# A Nanobody Against a PqqD Family Protein

The surface this nanobody covers has two adjoining parts: a β-strand edge offering backbone hydrogen bonds, and a helical face mixing hydrophobic and acidic side chains. It belongs to an HPr-rel-A system PqqD family protein from unclassified Elusimicrobiota, possibly represented here by a single domain.

Target sequence: MADIKHWNLSETGMAFDPQTGESFHLNPAAKAIIERLRRGLPDEQIAAEIAKQFRIDPDRALADVLVFKVEIDIIRSAA

Starting nanobody: DVQLQASGGGSVQAGGSLRLSCVASQNTLSWHFTGWYRQVPGSQRERVALIRRFMFIYAGSVEGRFTISRDNAKNSIYLQMNNLKPEDSAVYYCRAGNNPLYWGQGTQVTVSS

Structure prediction before any mutation:
Amino acid sequence: MADIKHWNLSETGMAFDPQTGESFHLNPAAKAIIERLRRGLPDEQIAAEIAKQFRIDPDRALADVLVFKVEIDIIRSAA
Amino acid sequence: DVQLQASGGGSVQAGGSLRLSCVASQNTLSWHFTGWYRQVPGSQRERVALIRRFMFIYAGSVEGRFTISRDNAKNSIYLQMNNLKPEDSAVYYCRAGNNPLYWGQGTQVTVSS
């Protein structure tokens, strides 16, 4: 999994990777996921909190967390 | 197969604006790496702006000046380019896909000082 702890993250969902210089405009779900990933929460706990916040099925929330992590890895490795 | 048609390039003075459009022939714009790249002759294509499932991604050199968007009803993506600079001059390509990769024809953007 890509290390995102060095990213600058704003409260409005803007993220900046100082290593690549790229900016990321996160949707509300992505913002909530990345905040919890940076706190070191396990994926299933993140999914439970996201499911409650966005009123979605917990299994769908877990899938979103896992897909988000895969997307970050792809973006950083393909840069 | 998917065909991409890019348009909207042209010549503009520094500080000006242009809007690029890319129309897909099918309602199947990919989830991965859909966006805009640019290339100056003799250089590699560089990533300018991407639309992803959870985020929009911009090169630092265009942050705050360029905006990528998508209109699913028109099978189209756009790049609004404001406050253009001479270093933005390049051939701009739209891209879609990660299954097979699809590129549009380039559209030339020329920004004079």
């Amino acid at each position: 999994m890509a290390d995102i702890k060095h990213w600058n993250l704003s409260e409005t969902g803007m993220a900046f990777d100082p290593q690549t210089g790229e900016s990321f405009h996160l949707n509300p779900a992505a913002k909530a996921i990345i905040e919890r990933l940076r706190r070191g929460l396990p994926d299933e706990q993140i999914a439970a909190e996201i499911a409650k916040q966005f009123r979605i099925d917990p299994d769908r929330a877990l899938a979103d967390v896992l897909v988000f992590k895969v997307e970050i890895d792809i973006i950083r490795s393909a840069a | 197969d998917v065909q991409l048609q890019a348009s909207g390039g042209g010549s503009v003075q520094a500080g000006g604006s242009l809007r690029l459009s890319c129309v897909a022939s099918q309602n199947t714009l990919s989830w991965h790496f859909t966006g805009w790249y640019r290339q100056v002759p003799g250089s590699q294509r560089e990533r300018v702006a991407l639309i992803r499932r959870f985020m929009f991604i911009y090169a630092g050199s265009v942050e705050g000046r360029f905006t990528i968007s998508r209109d699913n009803a028109k099978n189209s993506i756009y790049l609004q380019m404001n406050n253009l600079k001479p270093e933005d001059s390049a051939v701009y390509y739209c891209r879609a896909g990660n299954n097979p990769l699809y590129w549009g024809q380039g559209t030339q953007v020329t920004v004079s000082s």

The structures and effects described here come from computational prediction, not measurement, and real binding may differ. Numbering is sequential along each chain and follows no antibody scheme. Each round mutates the incumbent, the best binder so far, and is judged against it. Residues belong to the binder unless marked as the target's.

## The strand edge and the helical face

Round 1 tests Tyr58Gln in CDR2. Tyr58 pairs its backbone with target Ser23 and lays its ring against target His25. The variant is predicted to lose a great deal of affinity and is discarded. No reliable bound arrangement emerges, so its contacts cannot be read, but a flexible amide may be a poor substitute for the flat ring.

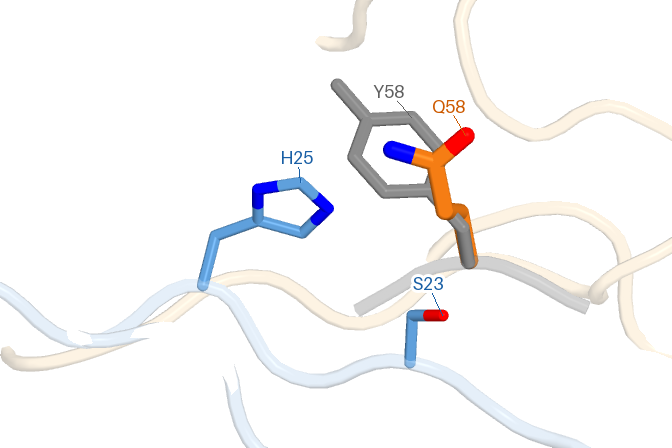
Tyr58Gln beside target Ser23 and His25, with the old side chain gray, the new one orange and target residues blue. In every panel, a dashed line is a polar contact in that particular model; the text follows the consensus of the predictions, so the two can differ.

Round 2 tests Phe33Tyr in CDR1, where the ring rests on target Ile74 and Ala78. All told, the variant is expected to bind about as before, and Phe33 stays. Tyrosine only grazes target Glu71, while Arg52 loses its packing there and Met55 reaches target Ile75. The ring's original contacts appear dispensable.

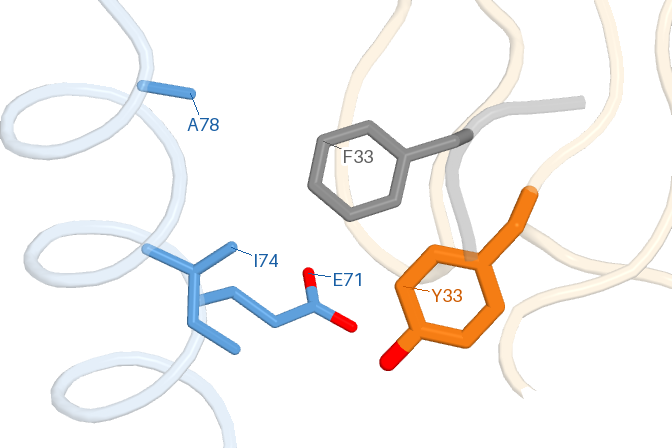
Phe33Tyr with target Glu71, Ile74 and Ala78.

Round 3 tests Phe56His. This CDR2 residue holds target His25 through backbone hydrogen bonding alone. The mutation is predicted to be favorable for binding, and the variant becomes the incumbent. The backbone pairing persists, and Met55 gains contact with target Ile75. That contact also appeared in round 2 without benefit, so the cause of the gain is unclear.

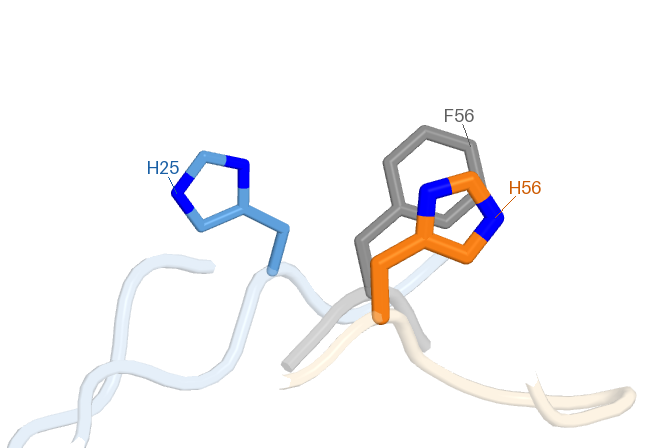
Phe56His with target His25.

Round 4 tests Arg53Ala. Arg53 forms a salt bridge with target Asp64, lies near the like charge of target Arg60, and hydrogen-bonds through its backbone to target Glu71. If alanine is introduced, binding is expected to weaken, so Arg53 stays. Alanine merely brushes target Asn27 and Glu71. Arginine's interactions probably outweigh any repulsion from the neighboring positive charge.

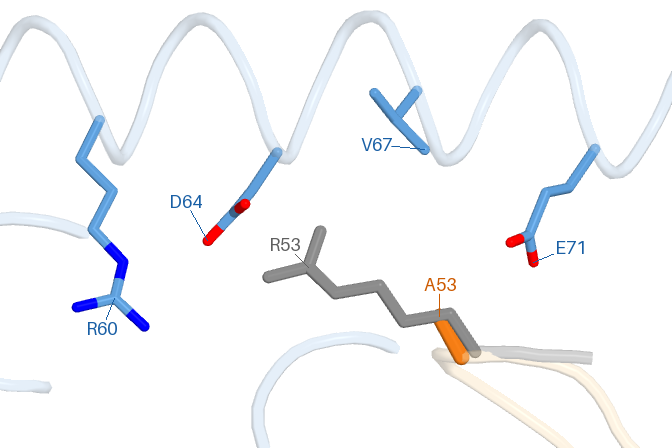
Arg53Ala with target Arg60, Asp64, Val67 and Glu71.

Round 5 tests His56Ile, again at the position whose backbone pairs with target His25. Computationally, this binder compares unfavorably with the incumbent, and His56 stays. Isoleucine keeps the same pairing, so the contacts do not explain the loss.

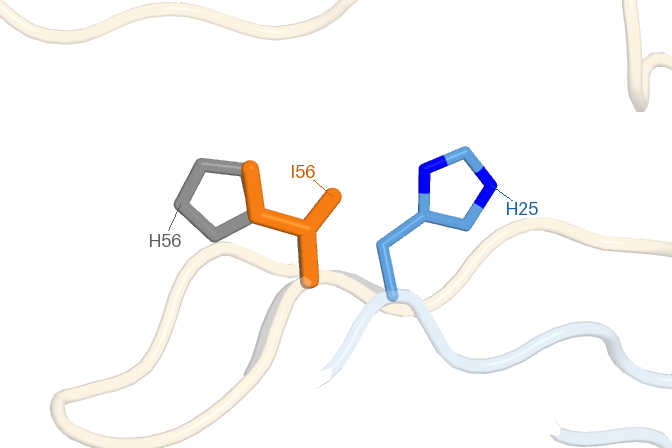
His56Ile with target His25.

## Around target Glu71, Ile74 and His25

Round 6 tests His32Asn in CDR1, where histidine leans on target Ile74. The variant's predicted affinity comes out even with the incumbent's, and it is not adopted. Asparagine touches the same residue, suggesting that this contact needs no ring.

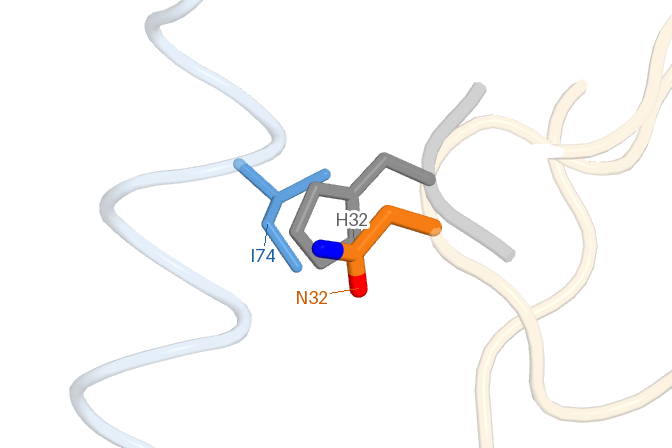
His32Asn with target Ile74.

Round 7 tests Arg52Gly in CDR2. Arg52 packs against target Glu71, although their salt bridge in the starting design is absent from the incumbent. The variant gains predicted affinity and becomes the incumbent. Glycine scarcely meets target Glu71, but Phe33 now packs there, and Asn98 reaches target Ile74 as His32 leaves it. Removing a long side chain may let its neighbors settle against the helix, or glycine's flexibility may ease the loop.

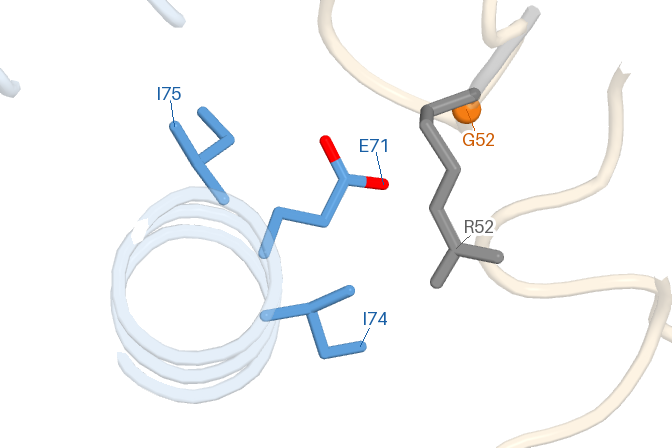
Arg52Gly with target Glu71, Ile74 and Ile75.

Round 8 tests His56Thr, where histidine still pairs by its backbone with target His25. Overall, the variant is modelled to bind much like the incumbent, which is retained. Threonine preserves the pairing, as expected of a bond made by main-chain atoms.

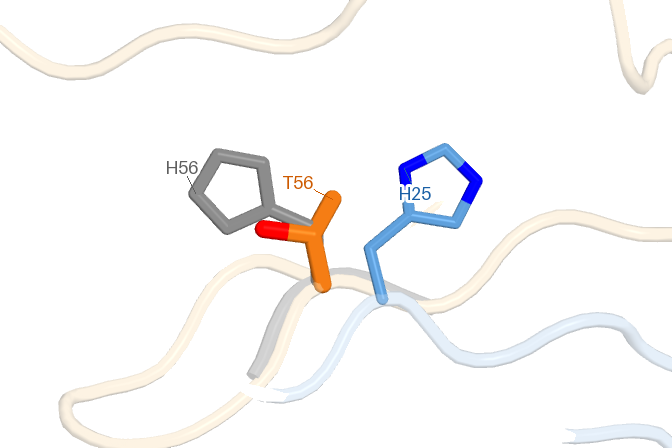
His56Thr with target His25.

Round 9 revisits His32Asn, now that His32 has no persistent contact with the target. The mutation is predicted to be neutral for binding and is left out. Asparagine finds no lasting partner either, consistent with a position at the margin of the interface.

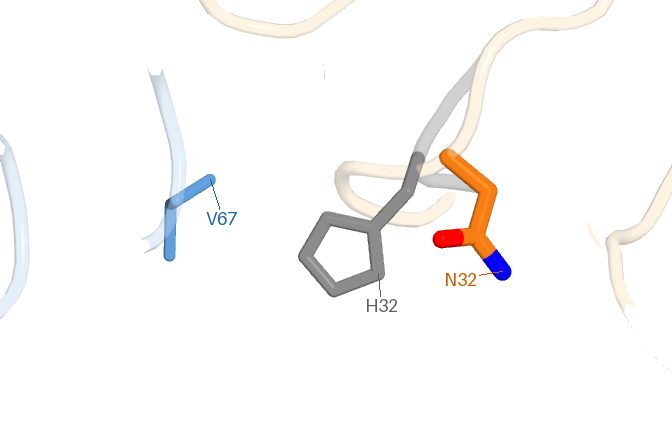
His32Asn with target Val67.

Round 10 tests Tyr58His, replacing the residue that pairs with target Ser23 and packs against target His25. With histidine here, binding is expected to weaken, and Tyr58 stays. The backbone pairing survives, but the packing disappears. Together with the glutamine result, this suggests that the larger aromatic ring supplies a useful contact.

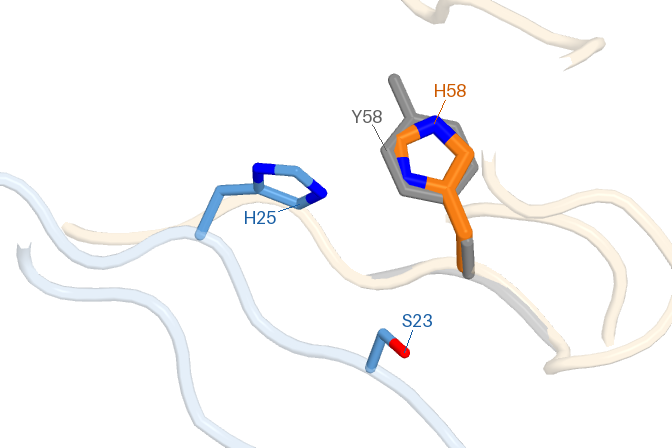
Tyr58His with target Ser23 and His25.

## The hydrophobic patch and its rim

Round 11 tests Phe54Leu in CDR2. Phe54 lies against target Ala30, Asp64, Val67, Phe68 and Glu71, while its backbone bonds to target Asn27 and Glu71. In the computation, the variant binds comparably to the incumbent, and Phe54 stays.

Leucine keeps the backbone bonds but gives up packing on target Ala30 and Glu71. Arg53 loses its bond to target Asn27, and Met55 leaves target Ile75. His32 and Arg53 both gain contact with target Val67, perhaps compensating. An aromatic ring seems optional here.

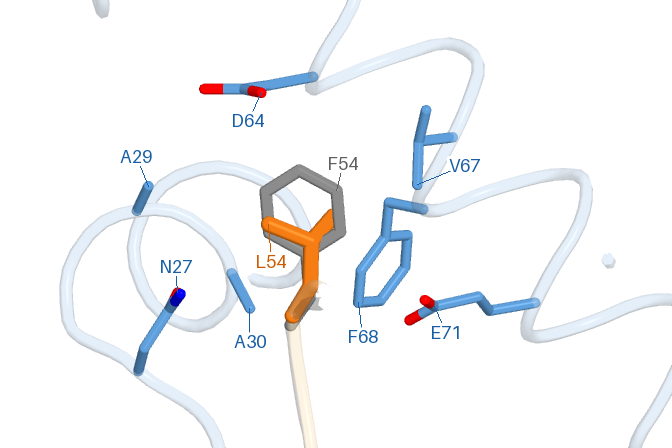
Phe54Leu with target Asn27, Ala29, Ala30, Asp64, Val67, Phe68 and Glu71.

Round 12 tests Phe54Leu+Met55Leu. Phe54 occupies the patch just described, and Met55 touches target Leu26, Phe68 and Ile75. The variant's predicted affinity falls behind the incumbent's, and neither mutation is kept.

Leu54 makes the same contacts as in round 11, and Leu55 touches target Leu26 and Phe68 but not Ile75. Among other shifts, Arg47 loses its hydrogen bond to the backbone of target Ile75. Since Phe54Leu alone is neutral, Met55Leu is implicated, at least in this pairing. Methionine's flexible, unbranched chain may fit better.

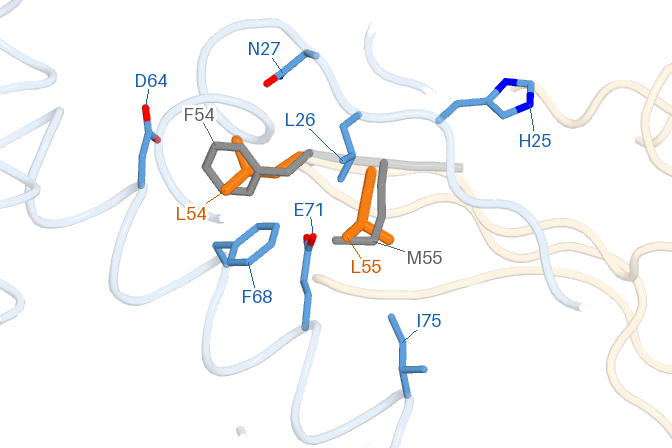
Phe54Leu+Met55Leu with target His25, Leu26, Asn27, Asp64, Phe68, Glu71 and Ile75.

Round 13 tests Phe33Ala, removing a ring that now contacts target Glu71, Ile74 and Ile75. The variant keeps its predicted affinity without displacing the incumbent. Alanine only skims target Ile74, while Met55 gains contact with target Ile72. As with tyrosine, losing this packing costs little, which also argues against crediting Phe33 for the gain in round 7.

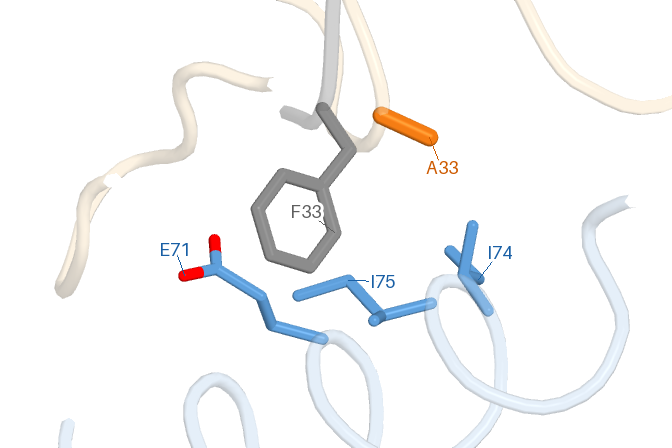
Phe33Ala with target Glu71, Ile74 and Ile75.

Round 14 tests Phe54Ile, at the residue that covers target Val67 and Phe68 and bonds to target Asn27 and Glu71. On balance, the variant is expected to bind far more weakly, and it is discarded.

Isoleucine still touches target Ala30, Val67 and Phe68, but its backbone bonds are gone. Arg53 also loses its bond to target Asn27, and Arg47 its bond to target Ile75. Unlike leucine, isoleucine branches at the β-carbon, which may prevent the backbone shape this site needs.

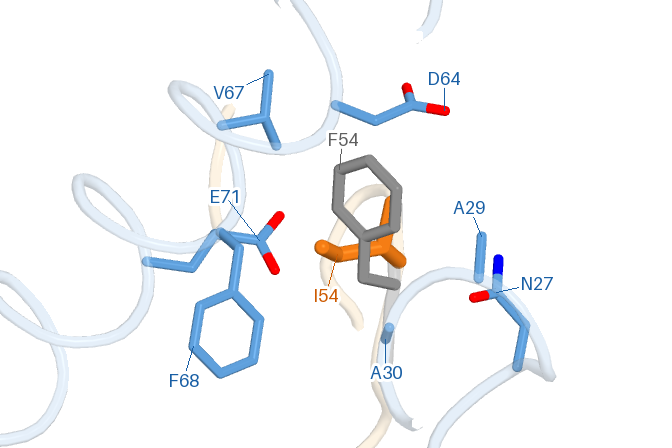
Phe54Ile with target Asn27, Ala29, Ala30, Asp64, Val67, Phe68 and Glu71.

Round 15 tests Asn98Thr in CDR3, where asparagine rests against target Ile74. The mutation is computed to be neutral for binding, and Asn98 stays. Threonine hardly reaches that residue, so this peripheral contact probably contributes little.

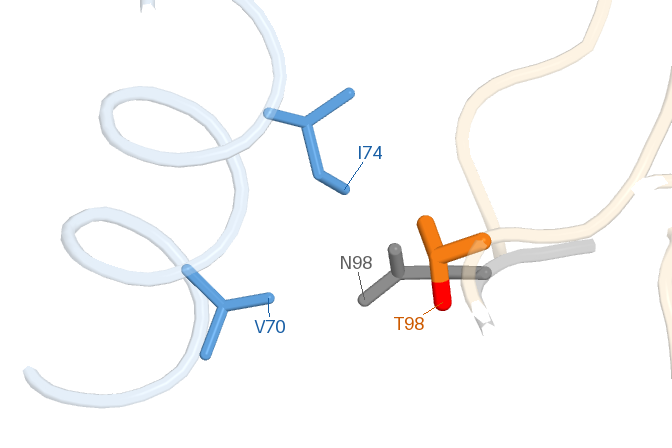
Asn98Thr with target Val70 and Ile74.

Round 16 tests Phe54Tyr, adding a hydroxyl to the ring that borders target Asp64. With tyrosine in place, binding is expected to stay about the same, and Phe54 is retained. Tyrosine keeps the backbone pairing with target Asn27 and much of the packing. It gains a hydrogen bond to target Asp64 while Arg53 loses its salt bridge there, so one polar interaction may simply replace another.

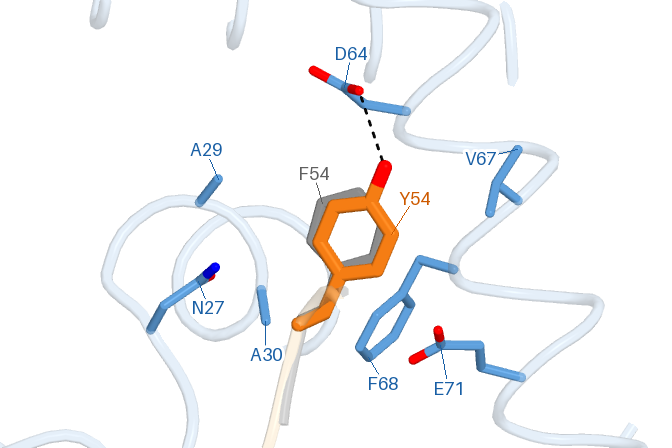
Phe54Tyr with target Asn27, Ala29, Ala30, Asp64, Val67, Phe68 and Glu71.

## Along the paired strand

Round 17 tests His56Ile+Ile57Val. His56 pairs with target His25, and Ile57 packs against target Glu22, Phe24 and Ile75. By computation, the variant compares favorably with the incumbent and replaces it.

Both positions keep their partners, and framework residue Glu63 gains a hydrogen bond to target Ser23. The smaller valine may let the strands sit together more comfortably. However, Ile57Val is never tested alone, and the unfavorable result for His56Ile predates Arg52Gly, so the credit belongs to the pair.

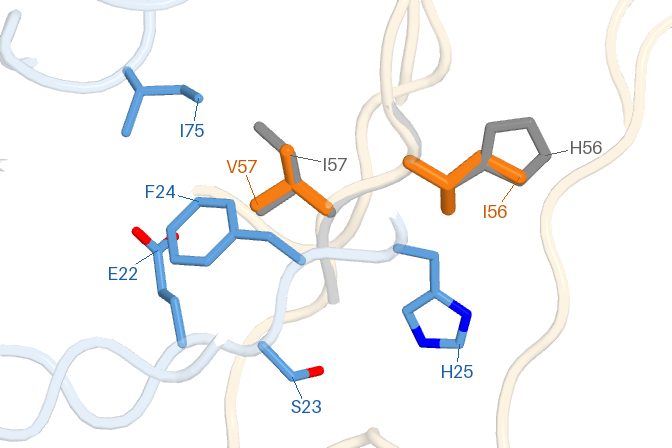
His56Ile+Ile57Val with target Glu22, Ser23, Phe24, His25 and Ile75.

## The assembled interface

The best design overall carries Arg52Gly+Phe56Ile+Ile57Val relative to the start. It is predicted to bind far better than the starting nanobody, and its interface is modelled with confidence.

Final nanobody: DVQLQASGGGSVQAGGSLRLSCVASQNTLSWHFTGWYRQVPGSQRERVALIGRFMIVYAGSVEGRFTISRDNAKNSIYLQMNNLKPEDSAVYYCRAGNNPLYWGQGTQVTVSS

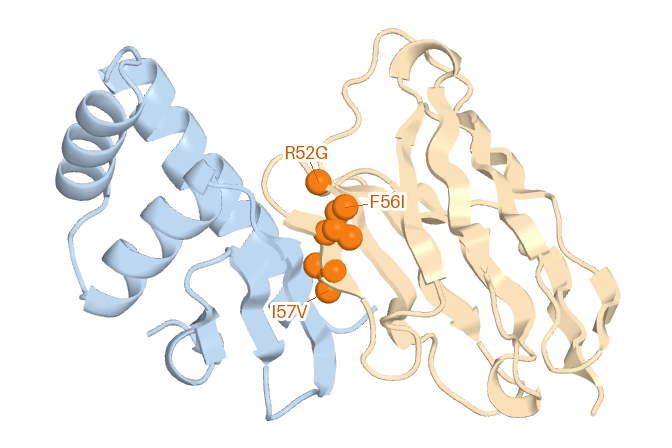
The whole final complex, with the target pale blue, the binder pale orange and side chains that differ from the start as orange spheres.

## What the target wants

The predictions favor a binder that follows the target's strand edge, with positions 54, 56, 58 and 60 pairing their backbones to target Asn27, His25, Ser23 and Gly21, respectively. Framework residues add support, although neither of these is varied: Arg47 forms a salt bridge with target Glu22, and Glu63 hydrogen-bonds to target Ser23 and His25.

Position 54 favors a sizable, largely hydrophobic side chain without β-branching, such as phenylalanine, leucine or tyrosine, against target Val67 and Phe68. Beside it, the predictions prefer arginine at 53 near target Asp64, methionine at 55 over target Leu26 and Phe68, and glycine over arginine at 52. Position 58 favors tyrosine against target His25. Valine at 57 suits target Phe24 and Ile75 when paired with isoleucine at 56, a position whose preference appears to depend on its neighbors. Positions 32, 33 and 98 tolerate every substitution tried.

The changes that the predictions discourage are alanine at 53, isoleucine at 54, leucine at 54 and 55 together, glutamine or histidine at 58, and isoleucine in place of histidine at 56 while Arg52 and Ile57 remain.